# A minibinder against holo-[acyl-carrier-protein] synthase

The target was holo-[acyl-carrier-protein] synthase from Actinomycetota, an enzyme that attaches phosphopantetheine to acyl carrier proteins. The site comprised its N-terminal strand, the adjoining sheet face, and nearby loop and helix residues.

Target: MQVVTGIDVVEVERFRTVLLRTPTLAERVFTEAERDSAKGRPAQLAGRFAVKEAALKALGVGIGAVPLRELEVVSDPSGAPRLELGPGARALADRRGWSSVSCSISHERSVAVAVVVALVV

Starting binder: MSDIEELADKFAEIFGKKIDEFVDKAIEEMKKNEKGEKVEFVLKLDDDVSMKIVLKAGKKIDLGVDEETVKKAIRKMLEKSIEKAKELLSQ

Here is the predicted structure of the unmutated complex.
């Protein structure tokens, strides 16, 4: 049994600049549900992006290995983030032996930081 | 696996003692590495149980980013990783 953890830190203002420079990027990276729950706020989108990056790290792959929309961050009834895997991401997680996964997001002044934790059996 | 919760508590205790080392190592690698190379830590609890922590080094941390803010953020997420691991192990 192994626990794998990915952690990513995103500078919010740099992330906002990237989104503004590339108008279609938000639609390519985030689902409609993700954009709706973030209400367009850069800090909220940065947090969700950090989860996606952390998930890639926990999976042991780089950006581009899985569509980022397939690493969807949803809110549970308590408001806590939960990672939902699309078909390609699920297949990769299964190959890695993932049995369960959890995530968390925090904001500290100028950065959003996230963690993804998975059990590997 | 009746002892899974005890194992999780032991894991959290050992990791907690090493958390400052992880934070310092991560910051040093982020300062040195602009290519986005990963920083990996493996903490073995026994022959059958380990925790692997992966951080992406090479974020451009030197571009107006308050180092203490980043250290606080990383520390908080490492603490959260233990909490989440305990939750998953208890399911």
């Amino acid at each position: 049994m192994q626990v794998v953890t990915g952690i990513d830190v995103v500078e919010v203002e740099r992330f906002r600049t990237v989104l503004l420079r590339t108008p279609t990027l938000a639609e390519r990276v985030f689902t409609e549900a993700e954009r709706d729950s973030a209400k367009g706020r850069p800090a909220q989108l940065a947090g969700r992006f950090a989860v996606k990056e952390a998930a890639l790290k926990a999976l042991g792959v780089g950006i581009g290995a899985v569509p980022l929309r397939e690493l969807e961050v949803v809110s549970d009834p308590s408001g806590a983030p939960r990672l939902e895997l699309g078909p390609g991401a699920r297949a990769l997680a299964d190959r890695r032996g993932w049995s369960s996964v959890s995530c968390s997001i925090s904001h500290e002044r100028s950065v959003a930081v996230a963690v993804v934790v998975a059990l590997v059996v | 696996m009746s002892d899974i919760e005890e194992l999780a508590d032991k894991f959290a205790e050992i990791f907690g003692k090493k958390i400052d080392e992880f934070v310092d190592k991560a910051i040093e690698e982020m300062k040195k590495n602009e290519k986005g190379e990963k920083v990996e830590f493996v903490l073995k609890l026994d022959d059958d149980v380990s925790m692997k922590i992966v951080l992406k080094a090479g974020k451009k941390i030197d571009l107006g980013v308050d180092e203490e803010t980043v250290k606080k953020a990383i520390r908080k997420m490492l603490e959260k990783s233990i909490e989440k691991a305990k939750e998953l192990l208890s399911q």

The 91-residue binder paired its second strand with the target's first and laid its second helix across the sheet. All structures, gains and losses described here were computed, not measured. Each mutant was compared with the baseline, the best design up to that point.

## The paired strand

M51P/L55D was predicted to destabilize the complex severely. Binder M51 and L55 had rested against target V3 and I7, and the mutant could not be placed reliably. Proline lacks the backbone NH used in sheets, and aspartate suits a hydrophobic neighbor poorly, so either could have been responsible.

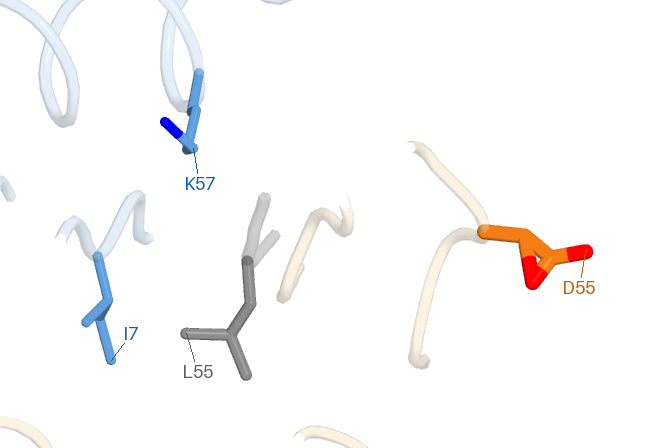
L55D overlaid on the earlier pose near target I7 and K57, with the old side chain gray, the new orange and target residues blue. Each close-up shows one of several predicted models, with close polar atoms joined by dashes; only those that persist from model to model count as bonds in the text.

I19E/V54S/I61L/D62S was expected to help, and became the baseline. Binder S54 gave up valine's contact with target K57 but extended the backbone pairing from target T5 to I7. Binder S62 formed new hydrogen bonds with target E11, which the original aspartate may have repelled, and binder K60 bonded through its backbone to target R14. No single change could be credited.

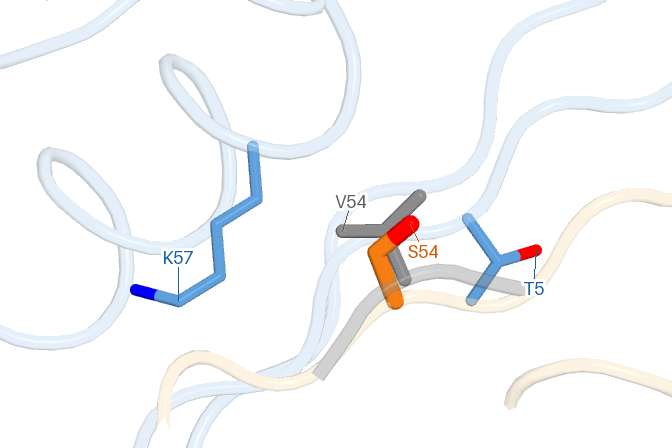
V54S with target T5 and K57.

## The helix across the sheet

K80G/S81N was predicted to be very harmful. The binder's K80 and S81 had touched target S104 and T5, and no dependable binding arrangement remained. Glycine may have weakened the helix, or asparagine crowded a tight space.

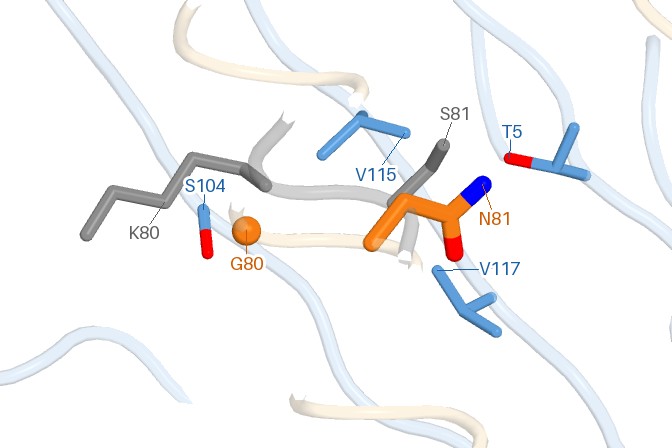
S81N and K80G with target T5, S104, V115 and V117.

The S54D/M77K mutant was expected to be a much weaker binder. Binder M77 had lain against target I7, V113, A114 and V115. Lysine bonded to target S104 but lost I7 and brought a charge to a nonpolar patch, a probable cost. Binder D54 also lost the pairing with target T5.

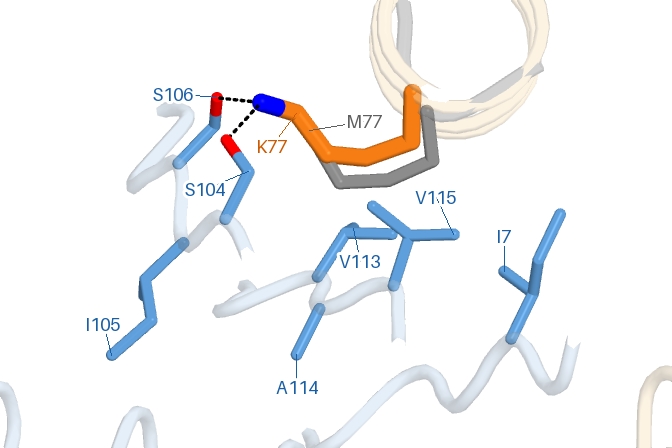
M77K with target I7, S104, V113 and V115.

## The connecting loop and its flanks

S54N/K60Q/I74L/K80H was expected to hurt. Binder N54 kept the strand pairing, and H80 bonded to target S104. However, binder Q60 exchanged target R14 for the backbone of V9, L74 only grazed that valine, and S62 released target E11. The rearranged loop may have outweighed the new bonds.

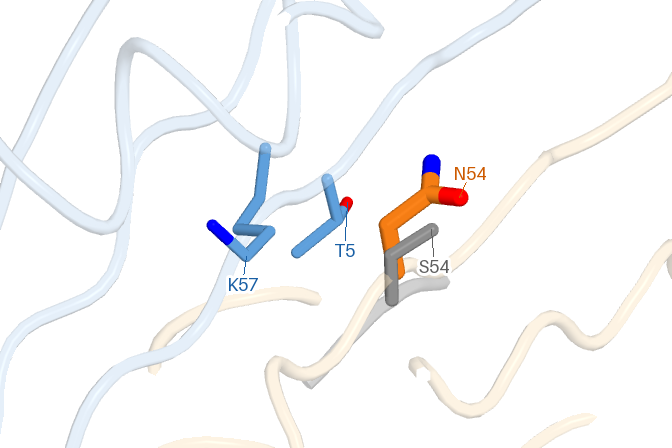
S54N with target T5 and K57.

K60D/K76E/L89I was predicted to destabilize the complex. Although binder D60 made a salt bridge with target R14, E76 replaced the bridge to target E108 with a presumably repulsive pairing of like charges. Binder I89 lost target L119, and S62 again released target E11.

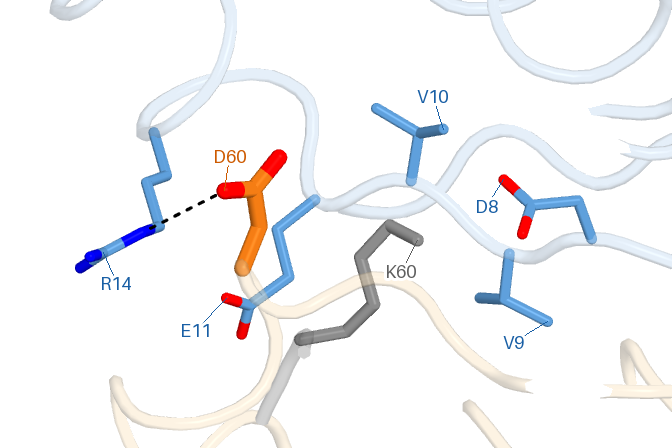
K60D with target D8, E11 and R14.

For K52W/I74A, the predicted harm was large. Binder K52 had paired with the backbone of target V3 and T5, while binder I74 had covered target V9. With no trustworthy model of the mutant complex, tryptophan's bulk and alanine's lost packing could not be told apart as causes.

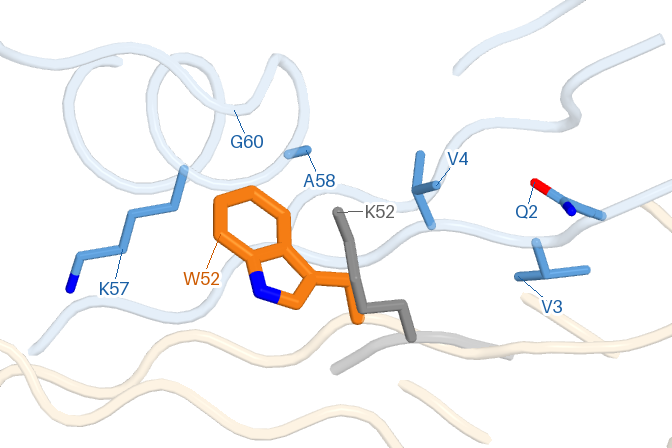
K52W with target Q2, V3, V4 and K57.

## The rim of the interface

D46S/T69V was predicted to be helpful and was carried forward. Binder position 46 stayed off the target. Binder T69 had touched target E108, and valine reached R109 as well, perhaps favoring the nonpolar stems of these charged side chains. The gain came despite binder I74 losing target V9.

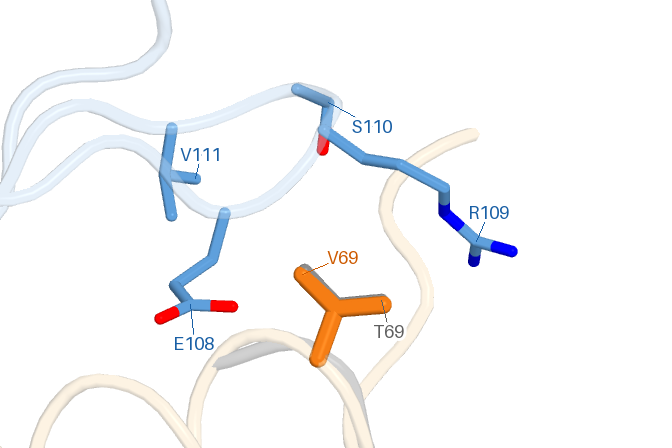
T69V with target E108 and R109.

S2I/F41M/L45P was predicted to stabilize the complex, giving the next baseline. None of the original residues had a lasting target contact, and afterward only binder I2 brushed target M1. Binder K84 gained a hydrogen bond to target S102, while binder L88 lost some packing. The contacts did not clearly explain the gain.

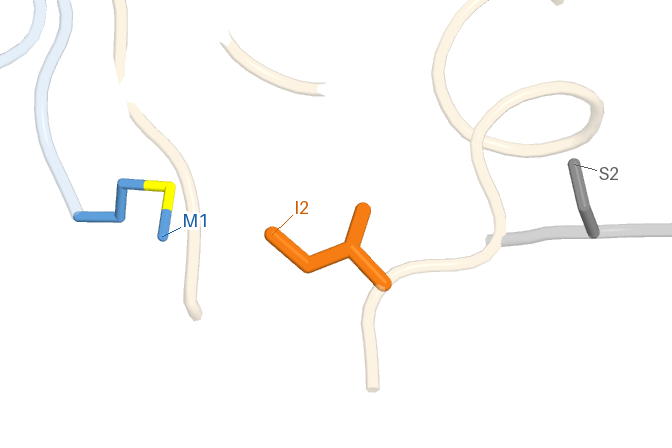
S2I near target M1, with the old binder overlaid on the new pose.

## The ends of the strand and helix

M30L/D48Y/L61H/K84M was expected to hurt badly. Binder M84 spread further over the sheet but could not keep lysine's hydrogen bond to target S102. Binder L30 lost target V9, Y48 lost the backbone pairing with target M1, and S62 let go of target E11. Extra packing apparently could not repay these losses.

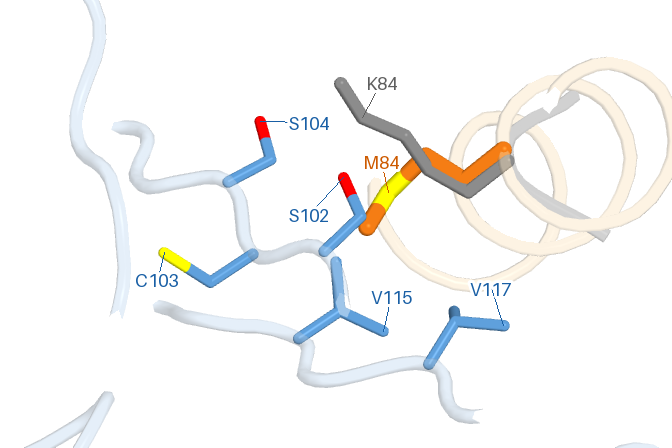
K84M with target S102, C103, S104, V115 and V117.

A weaker binder was expected from V49Y/S50Y/K60Y. In order, the tyrosines contacted target M1, Q2, and a patch formed by F15, V18 and F49. Yet binder position 50 lost its backbone pairing with target M1, and binder residues 59, 60 and 62 lost contacts with target R14. The rings may have gained surface at the expense of backbone alignment.

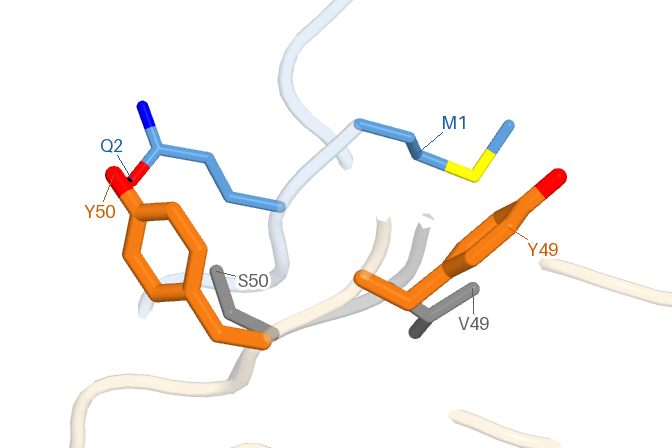
S50Y and V49Y with target M1 and Q2.

## The strand's side chains

L7I/M51Q was expected to be a stronger binder and became the baseline. Binder position 7 remained away from the target. Binder Q51 kept methionine's contact with target V3 and added a hydrogen bond to T5, suggesting that a polar tip suited this spot. Binder K84 also gained a bond to the backbone of target C103 and contact with S104.

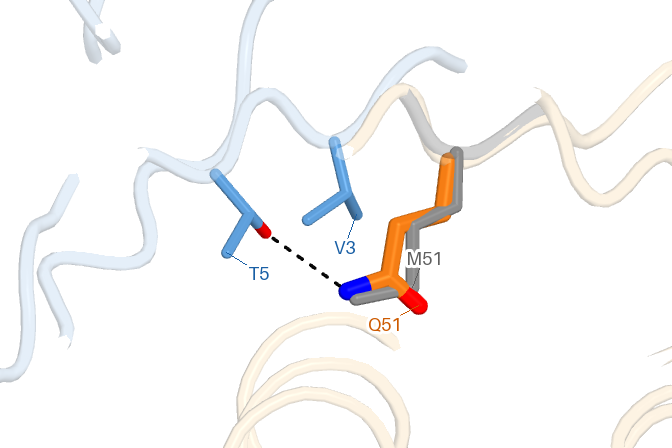
M51Q with target V3 and T5.

Q51L/K59F/A85D was predicted to be highly harmful. No reliable pose emerged. Binder L51 could not have kept the side-chain bond to target T5, F59 replaced a residue lying against target R14, and D85 put a charge where alanine had met target V3. Any of these might have contributed.

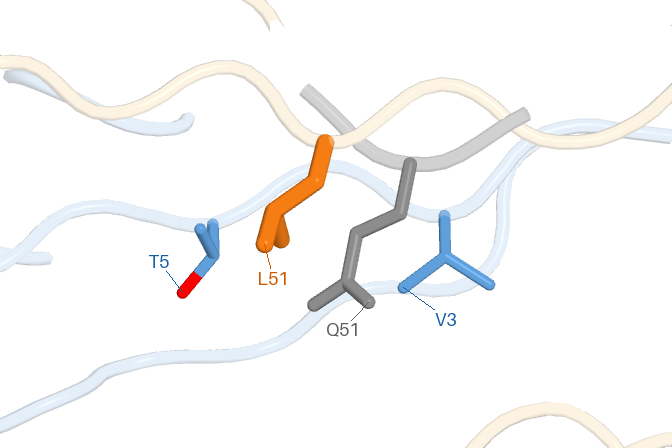
Q51L with target V3 and T5.

M30F/K52F/V70L was predicted to destabilize the complex greatly. Binder L70 settled against target V9, but F30 lost it. Binder F52 kept its pairing with target T5 while losing V3, and binder D48 and S50 both released the backbone of target M1, suggesting a fraying strand pair.

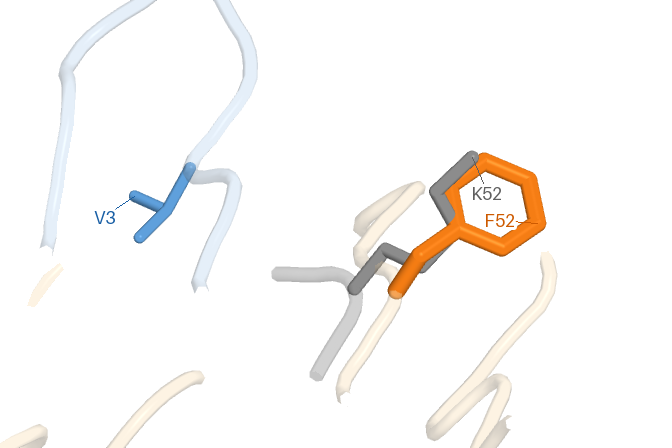
K52F with target V3.

## The outer anchors

A much weaker binder was expected from D48E/K52N/V65R/K84H. Binder E48 paired with target V3 instead of M1, and N52 retained only T5, suggesting a shifted strand. Binder R65 left target E11, and the surrounding loop lost contacts with target E11 and R14. Binder H84 bonded to target S102 and S104 but no longer to the C103 backbone.

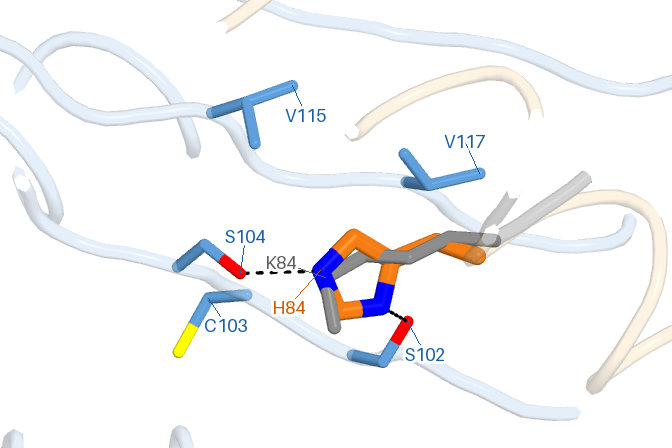
K84H with target S102, C103, S104 and V117.

D47M/L88Y was expected to hurt considerably. Binder D47 had made no persistent target contact, whereas L88 had nestled against target V117, A118 and L119. Tyrosine may have been too large there, though the mutant gave no credible pose in which to check.

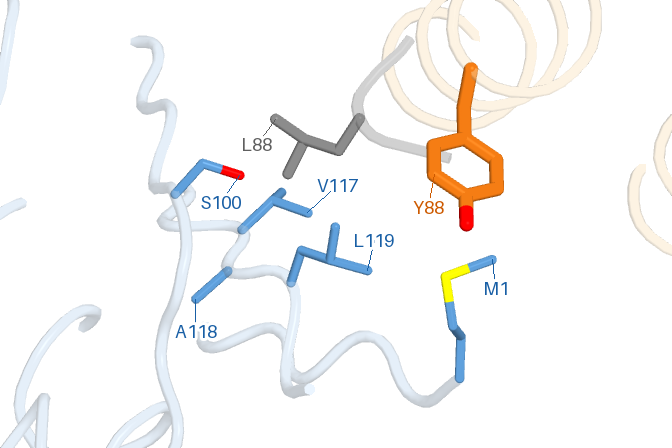
L88Y overlaid on the earlier pose near target V117, A118 and L119.

I4V/E37G was predicted to be harmful. Neither binder position held a target contact before or after, and binder K56 even gained packing against target K57. The contacts left the loss unexplained.

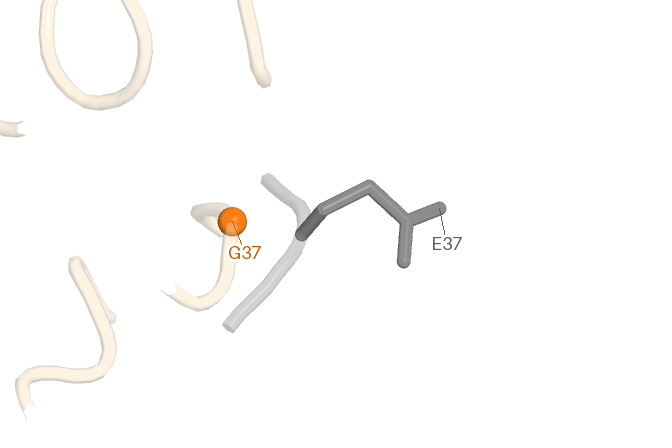
E37G, with no target residue close enough to be drawn.

## The whole interface

The best design was the L7I/M51Q mutant, which also carried I19E/V54S/I61L/D62S, D46S/T69V and S2I/F41M/L45P. It was predicted to bind far better than the starting design, with a confidently modelled interface.

Final binder: MIDIEEIADKFAEIFGKKEDEFVDKAIEEMKKNEKGEKVEMVLKPSDDVSQKISLKAGKKLSLGVDEEVVKKAIRKMLEKSIEKAKELLSQ

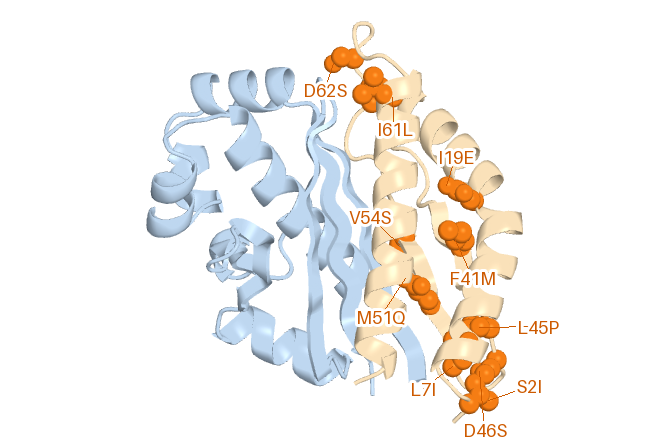
The final complex, with the target pale blue, the binder pale orange and side chains differing from the start as orange spheres.

The predictions favored backbone pairing between binder residues 48–54 and target M1, V3, T5 and I7, with glutamine at binder position 51 and serine at 54. They favored nonpolar binder residues over the nonpolar sheet: L55, M77 and L78 at target I7, A85 at V3, and L88 at V117–L119. At the margins, the preferred design placed binder K60 and S62 at target R14 and E11, V69 and K76 at target E108, and K84 at target S102 and C103.

Because changes came in groups, individual preferences remained inferences. The predictions argued against proline or aromatic rings in the paired strand, glycine in the helix, charges on hydrophobic patches, an acid facing target E108, and extra packing gained at the cost of strand or loop hydrogen bonds.